# A minibinder for the biotinyl-binding domain of acetyl-CoA carboxylase 1

The target is the biotinyl-binding domain of human acetyl-CoA carboxylase 1.

Target sequence: FEKENDPSVMRSPSAGKLIQYIVEDGGHVFAGQCYAEIEVMKMVMTLTAVESGCIHYVKRPGAALDPGCVLAKMQ

Starting binder sequence: SIRYLERQIEAYEEMIEFYKDLLKEAKDEGSDFEELLAKQRKFIRENPKATPIPKEPDDKAEMIPEIKELIKFGREMLRYYRDRLRQLQ

Predicted complex (target, then binder):
């Protein structure tokens, strides 16, 4: 089980749909940088990185999202 | 991180407070729709990373239920981030 408060794990805070990633898989992000857009209640919301590092995605654009589901891991 | 979670909590507290005030104004029969829409646009422009971007309503009748849904979403987000913060303490 991945720990709920692991800062290296990027999660969706809400149910919705993954629209797109802003940073390429394996690319570097800074803490607070936008890395993804999700659709929530027909609205667009951007997600920001919890910490700096190289981001590795585990879901593809178009995927349905549940609250707390993992989108990416940092290295 | 605690700092990240605190920033998220602050952002959604501000969003909820803003939309609660906007809702009160929108329900006032004397309020001007274009002024309300301008306030919403300004808030979104100044807080681009904190909140969902809604479709613009055509009048106050459409705006009111949309604001109620945004307040509900903000409360759900606060519950999520506050639970995450509590787990670190």
């Amino acid at each position: 089980f991945e720990k709920e408060n692991d800062p290296s794990v990027m999660r969706s805070p809400s149910a919705g749909k993954l629209i797109q990633y802003i940073v390429e898989d394996g690319g570097h992000v800074f803490a607070g940088q936008c890395y993804a857009e999700i659709e929530v209640m027909k609205m667009v919301m951007t997600l920001t990185a919890v910490e700096s590092g190289c981001i590795h995605y585990v879901k593809r654009p178009g995927a349905a999202l549940d609250p707390g589901c993992v989108l990416a891991k940092m290295q | 991180s605690i700092r990240y979670l605190e920033r998220q909590i602050e952002a959604y507290e501000e969003m909820i407070e803003f939309y609660k005030d906007l809702l009160k104004e929108a329900k006032d029969e004397g309020s001007d729709f274009e002024e309300l829409l301008a306030k919403q646009r300004k808030f979104i422009r100044e807080n681009p990373k904190a909140t969902p971007i809604p479709k613009e309503p055509d009048d106050k009748a459409e705006m009111i239920p949309e604001i109620k849904e945004l307040i509900k979403f903000g409360r759900e987000m606060l519950r999520y981030y506050r639970d995450r913060l509590r787990q670190l303490q």

However plausible they look, the structures and binding effects described here are computed predictions, not measurements.

## The helices facing target N5, P13 and M41

The verdict on S1Y+I53T+L88Y is essentially unchanged predicted binding. At the binder's N terminus, Y1 rests against target N5, P7 and V50, where serine only grazed the latter two. Binder Y88 meets target N5 as leucine did. Loop residue T53 keeps the hydrogen bond to target V44, which joins the two backbones and needs no particular side chain. The added aromatic surface brings no net gain, and the starting sequence remains the working design.

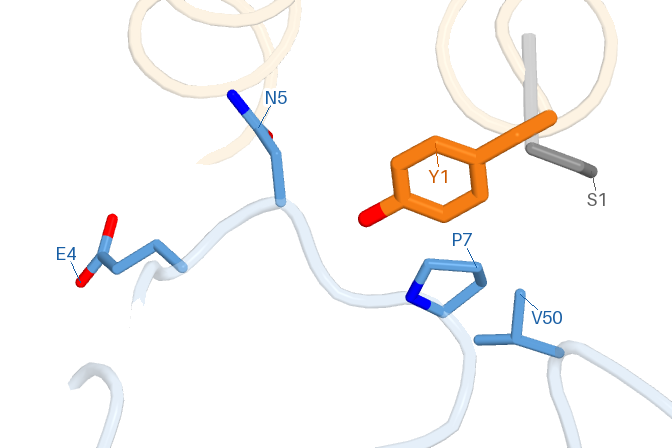
S1Y near target E4, N5, P7 and V50, with the old side chain gray, the new one orange and target residues blue. Throughout, dashed lines are the polar contacts of just the one model drawn; the text counts only contacts that most of the models share.

The Y80W change, in helix 3, seems to do nothing for modelled binding. Tryptophan lies against target P13 just as tyrosine did, and either ring offers the flat face that suits a proline. Elsewhere, binder K49 gains a backbone hydrogen bond to target T46, while binder P54 leaves target M43. The working design keeps Y80.

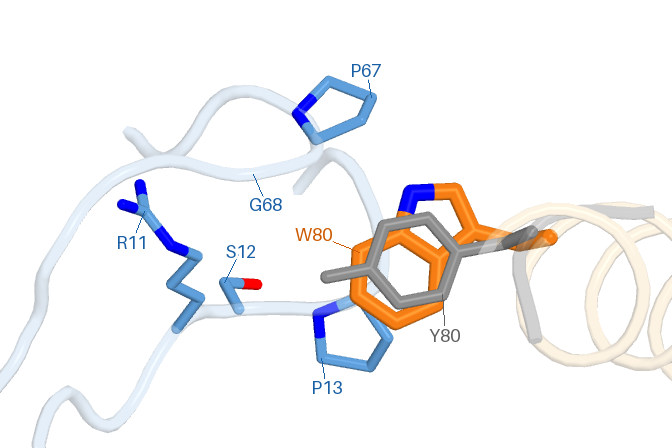
Y80W with target R11, S12, P13, P67 and G68.

Set against the working design, L5Y+E69M+K72E is predicted to outperform it by a wide margin. In helix 3, E69 scarcely reached target M41, whereas M69 settles against both M41 and M43. A flexible nonpolar chain is plausibly a better neighbor for these methionines than a carboxylate, which prefers water.

In helix 1, Y5 brushes target V50 where leucine had no stable partner, and the adjacent Y4 gains contact and hydrogen bonding with target T48. Binder position 72 makes no lasting contact with either charge. This variant alone cannot divide the credit, and all three mutations enter the working design.

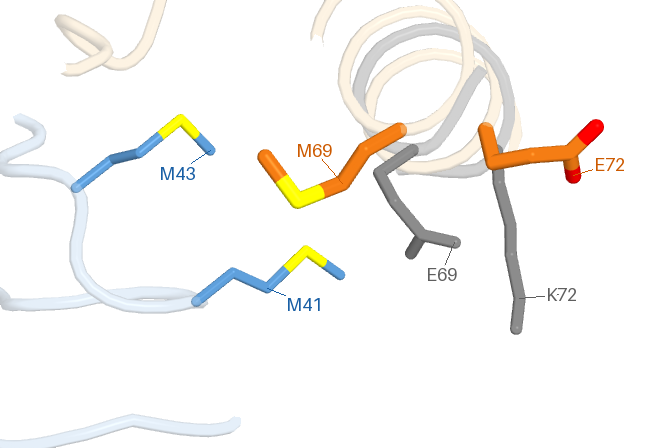
E69M+K72E with target M41 and M43.

## The tyrosines and the loop along target V44

For Y4F+Y80F+Y81F, the computed verdict is reduced binding. Each mutation removes a hydroxyl and leaves the ring. Binder F4 still covers target T48, A49 and V50, but cannot form the hydrogen bonds that Y4 made to T48 and its backbone. Binder F80 and F81 stay on target P13, and F80 also reaches G68. The lost bonding at position 4 is the likeliest cause, although the other mutations may contribute. The tyrosines stay.

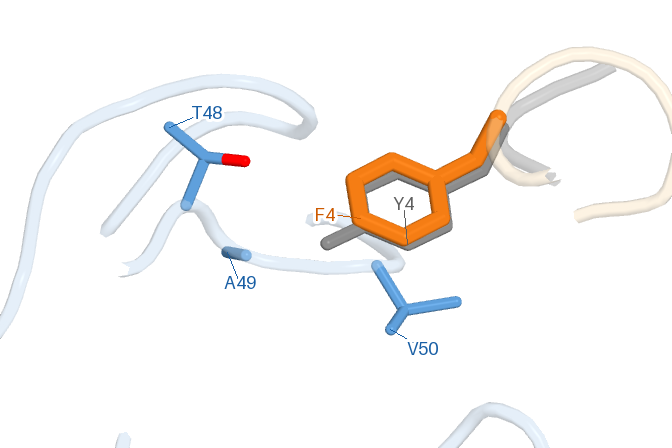
Y4F beside target T48, A49 and V50.

The Q8M+K49A+I53T combination appears to make little difference to predicted affinity. Position 8 in helix 1 only skims target T48, as glutamine or as methionine. Shortening loop residue K49 gives up its contact with target C34 and leaves glancing approaches to T46 and T48. Binder T53 again preserves the backbone bond to target V44. New hydrogen bonds, from binder P48 to target T46 and from binder R84 and Q87 to target N5, may offset the loss. None of these mutations is kept.

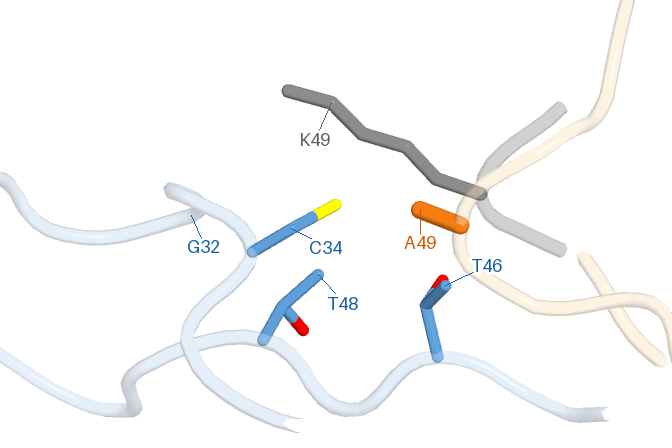
K49A among target G32, C34, T46 and T48.

Y81L is expected to underperform the working design. The tyrosine in helix 3 leaned on target P13, while the shorter leucine finds no stable partner. The effects spread: binder I53 loses its backbone bond to target V44, and binder K49 and M69 part from target C34 and M41, respectively. This suggests that the large ring helps set the binder's shape or seating, beyond any contact of its own. Y81 is retained.

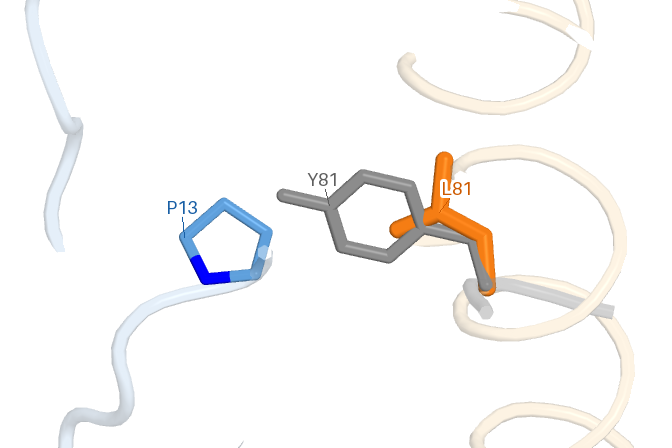
Y81L next to target P13.

The verdict on the reversion Y5L is greatly reduced binding in the model. This isolates one of the three mutations adopted together and shows that the working design depends on Y5. Its light touch on target V50, which leucine lacks, hardly explains so large an effect. Binder M69 also loses target M43, and binder Y81 loses target P13, so the tyrosine may help hold helices 1 and 3 in a favorable position. Y5 stays.

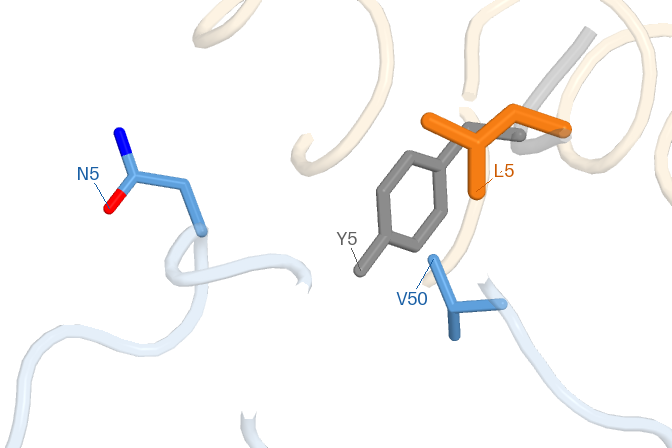
Y5L with target N5 and V50.

## Helix 3 and the loop near target C34

The E72K change, another reversion, seems to leave predicted binding where it was. Neither side chain at this helix 3 position engages the target steadily, which probably explains why reversing the charge matters so little. K72E therefore appears to have contributed little to the earlier gain. The working design carries on with E72.

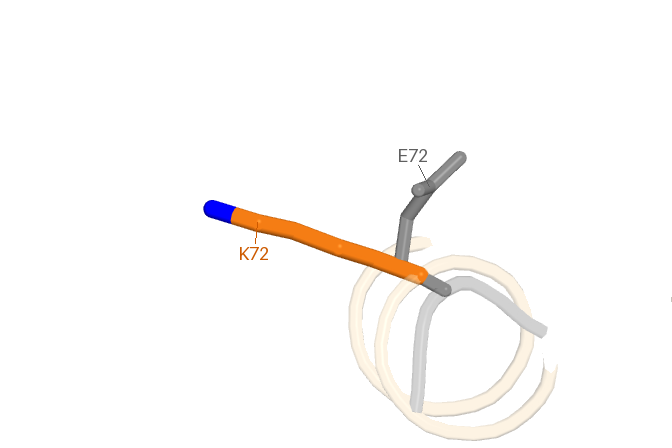
E72K, with no target residue close enough to be drawn.

Compared with the working design, K49Y is computed to be about a match. The tyrosine ring takes over the contact that lysine made with target C34. A ring and the hydrocarbon stretch of a lysine can both supply nonpolar surface, so this loop site does not seem to need a positive charge. K49 remains.

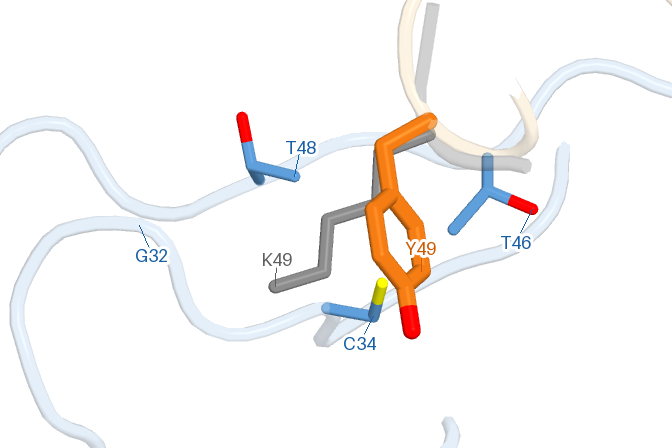
K49Y among target G32, C34, T46 and T48.

The predicted verdict on Y4L+F73W+M77V is much weaker binding. Binder L4 gives up target T48, A49 and V50, hydrogen bonds included, and touches P7 instead. In helix 3, W73 keeps target V40 and M45, loses M41, and reaches P13 and S14, hydrogen bonding to the serine. Binder V77 retains target P13 but not M45.

The whole binder shifts, and its loop loses the contacts of K49 with target C34 and P52 with target M43, along with the backbone bond to target V44. The new contacts thus come with a different, less favored placement. No single mutation can be blamed, and the variant is dropped.

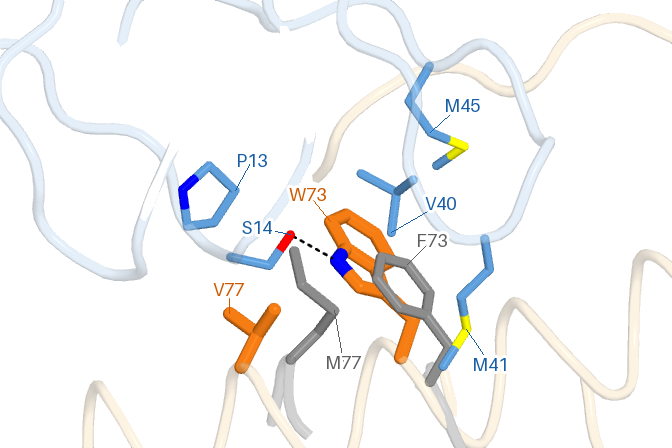
F73W+M77V with target P13, S14, V40, M41 and M45.

The Q87K change looks neutral for predicted affinity. Near the end of helix 3, lysine replaces a hydrogen bond to target E4 with a salt bridge and adds a backbone hydrogen bond to target N5. Charge pairs at the edge of an interface often yield little, because both partners give up water and mobility, and that may apply here. Q87 is kept.

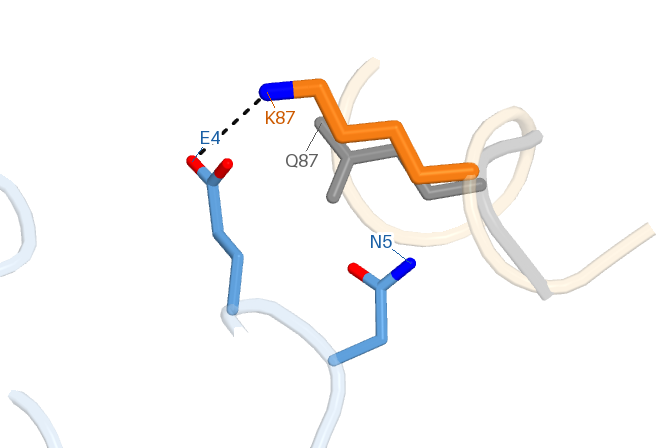
Q87K beside target E4 and N5.

## The loop and helix 1 near target T46 and T48

Against the working design, P48E comes out ahead in predicted binding. This loop position makes only a glancing contact with target T46 before and after, although binder F73 now also meets target M43. The direct contacts do not explain the gain. Replacing proline frees the backbone and may let the loop settle more comfortably, but the added charge could also matter. E48 joins the working design.

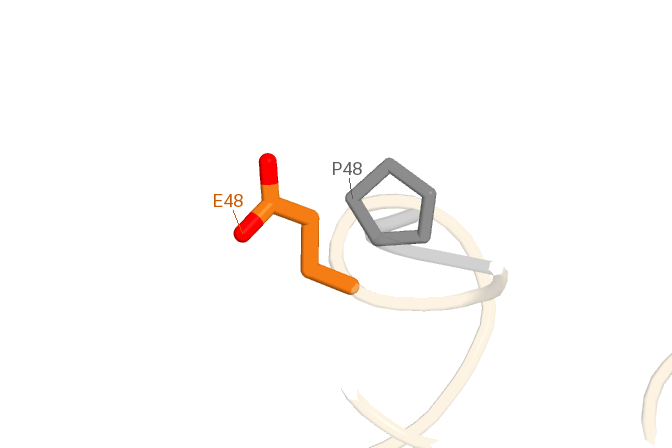
P48E, with no target residue near enough to be shown.

The verdict on M15F is no real change in computed binding. Neither methionine nor phenylalanine at this helix 1 site holds a contact with the target. Small rearrangements elsewhere may cancel: binder Y5 gains a hydrogen bond to target N5, and binder P52 and M77 reach target M45, while binder Y4 fits less closely against target T48 and A49. M15 stays.

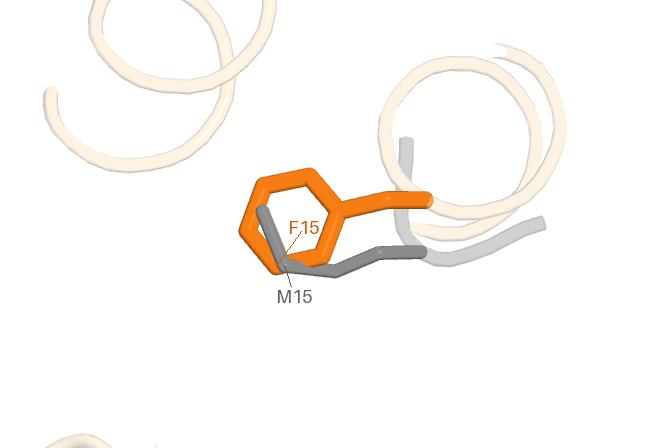
M15F, with no target residue within drawing range.

The Y4W+E48T+P52V combination seems to hurt predicted binding badly. Binder W4 still hydrogen bonds to target T48, but no longer lies against it, and its bond to the target backbone moves to A49. In the loop, binder T48 lacks even the slight contact that E48 had with target T46. Binder V52 meets target M43 as proline did, while binder K49 loses target C34.

Tryptophan is bulkier than tyrosine and places its hydrogen bond donor differently, so it may fit this site poorly. The loop mutations could equally be responsible, and the working design takes none of the three.

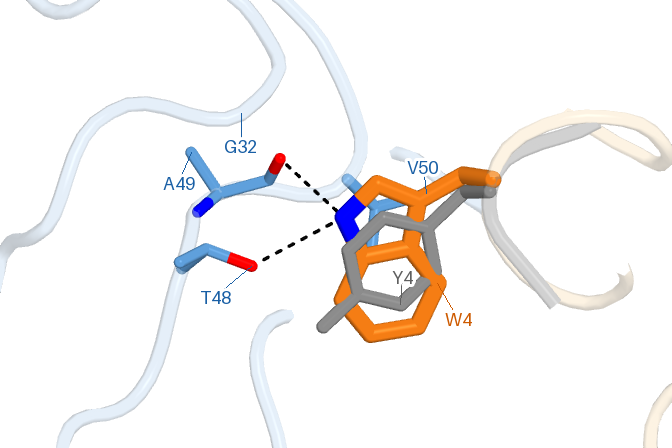
Y4W with target G32, T48, A49 and V50.

## The surface around target P13

M77V is predicted to fall slightly short of the working design. From helix 3, methionine extends to target P13 and S14, whereas the short, branched valine only grazes them. Valine is also less at home in a helix, so reach and helix stability may both contribute. The modest penalty suggests that M77V alone does not account for the large loss with Y4L+F73W+M77V. M77 is retained.

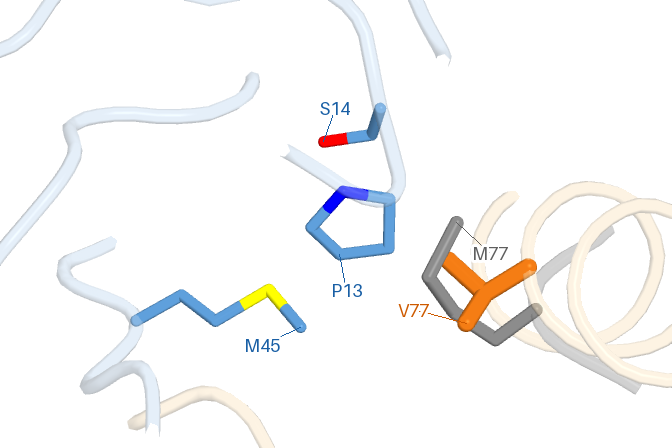
M77V near target P13, S14 and M45.

The verdict on Y80W, made this time in the current working design, is improved predicted binding. Where tyrosine touched only target P13, the broader indole spans R11, P13 and G68. Its face is well suited to lying over an arginine side chain, a proline ring and the exposed backbone of a glycine. Binder Y5 and R84 also gain hydrogen bonds to target N5. Binder Y81 loses target P13, which fits the idea that its value extends beyond that contact.

The same mutation was neutral in the starting sequence, where tryptophan reached only target P13. The mutations adopted since then presumably position helix 3 so that the larger ring can be used. W80 is carried forward.

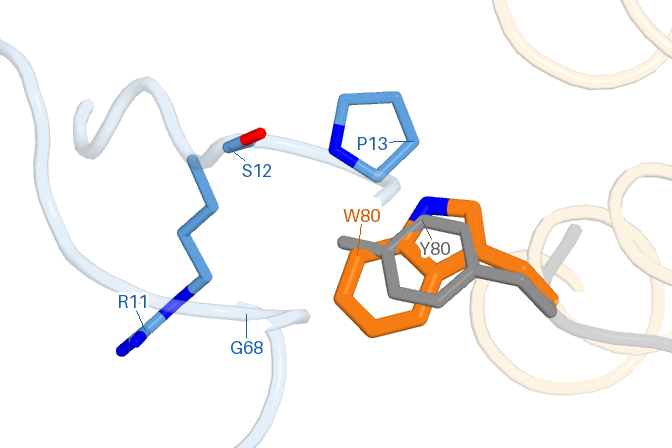
Y80W with target R11, S12, P13 and G68.

## The interface as a whole

The best design overall carries L5Y+P48E+E69M+K72E+Y80W. It is predicted to bind far better than the starting sequence, and its interface is modelled with confidence.

Final binder sequence: SIRYYERQIEAYEEMIEFYKDLLKEAKDEGSDFEELLAKQRKFIRENEKATPIPKEPDDKAEMIPEIKMLIEFGREMLRWYRDRLRQLQ

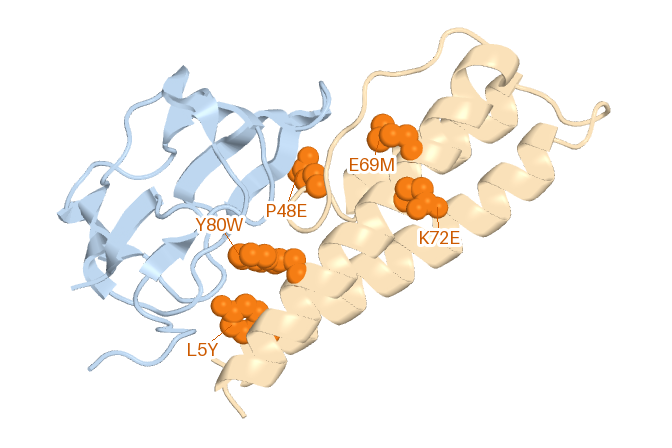
The final complex, with the target pale blue, the binder pale orange and the side chains that differ from the start as orange spheres.

In helix 1, the predictions favor a pair of tyrosines. Binder Y4 covers target T48, A49 and V50 and hydrogen bonds to T48. Every variant that replaces it fares worse, though always with other mutations present. Binder Y5 meets target N5 and V50, and its importance is shown by a single reversion.

Along helix 3, they favor nonpolar side chains with reach. Binder M69, L70 and F73 cover the patch formed by target V40, M41, M43 and M45, although their separate contributions are untested. Around target P13, the preference is for methionine at binder position 77, tyrosine at 81 and, once the other adopted mutations are present, tryptophan at 80.

In the loop, the favored arrangement keeps binder P52 and P54 against target M43 and the backbone of position 53 bonded to target V44. Glutamate is preferred to proline at binder position 48, for reasons the contacts leave open.

The predictions offer little reward for reversing the charge at binder position 72, adding a salt bridge at 87 or placing rings at 15 and 49. They argue against leucine at 5 or 81, mildly against valine at 77, and against combinations that disturb the fit of Y4 or pull the loop away from target V44.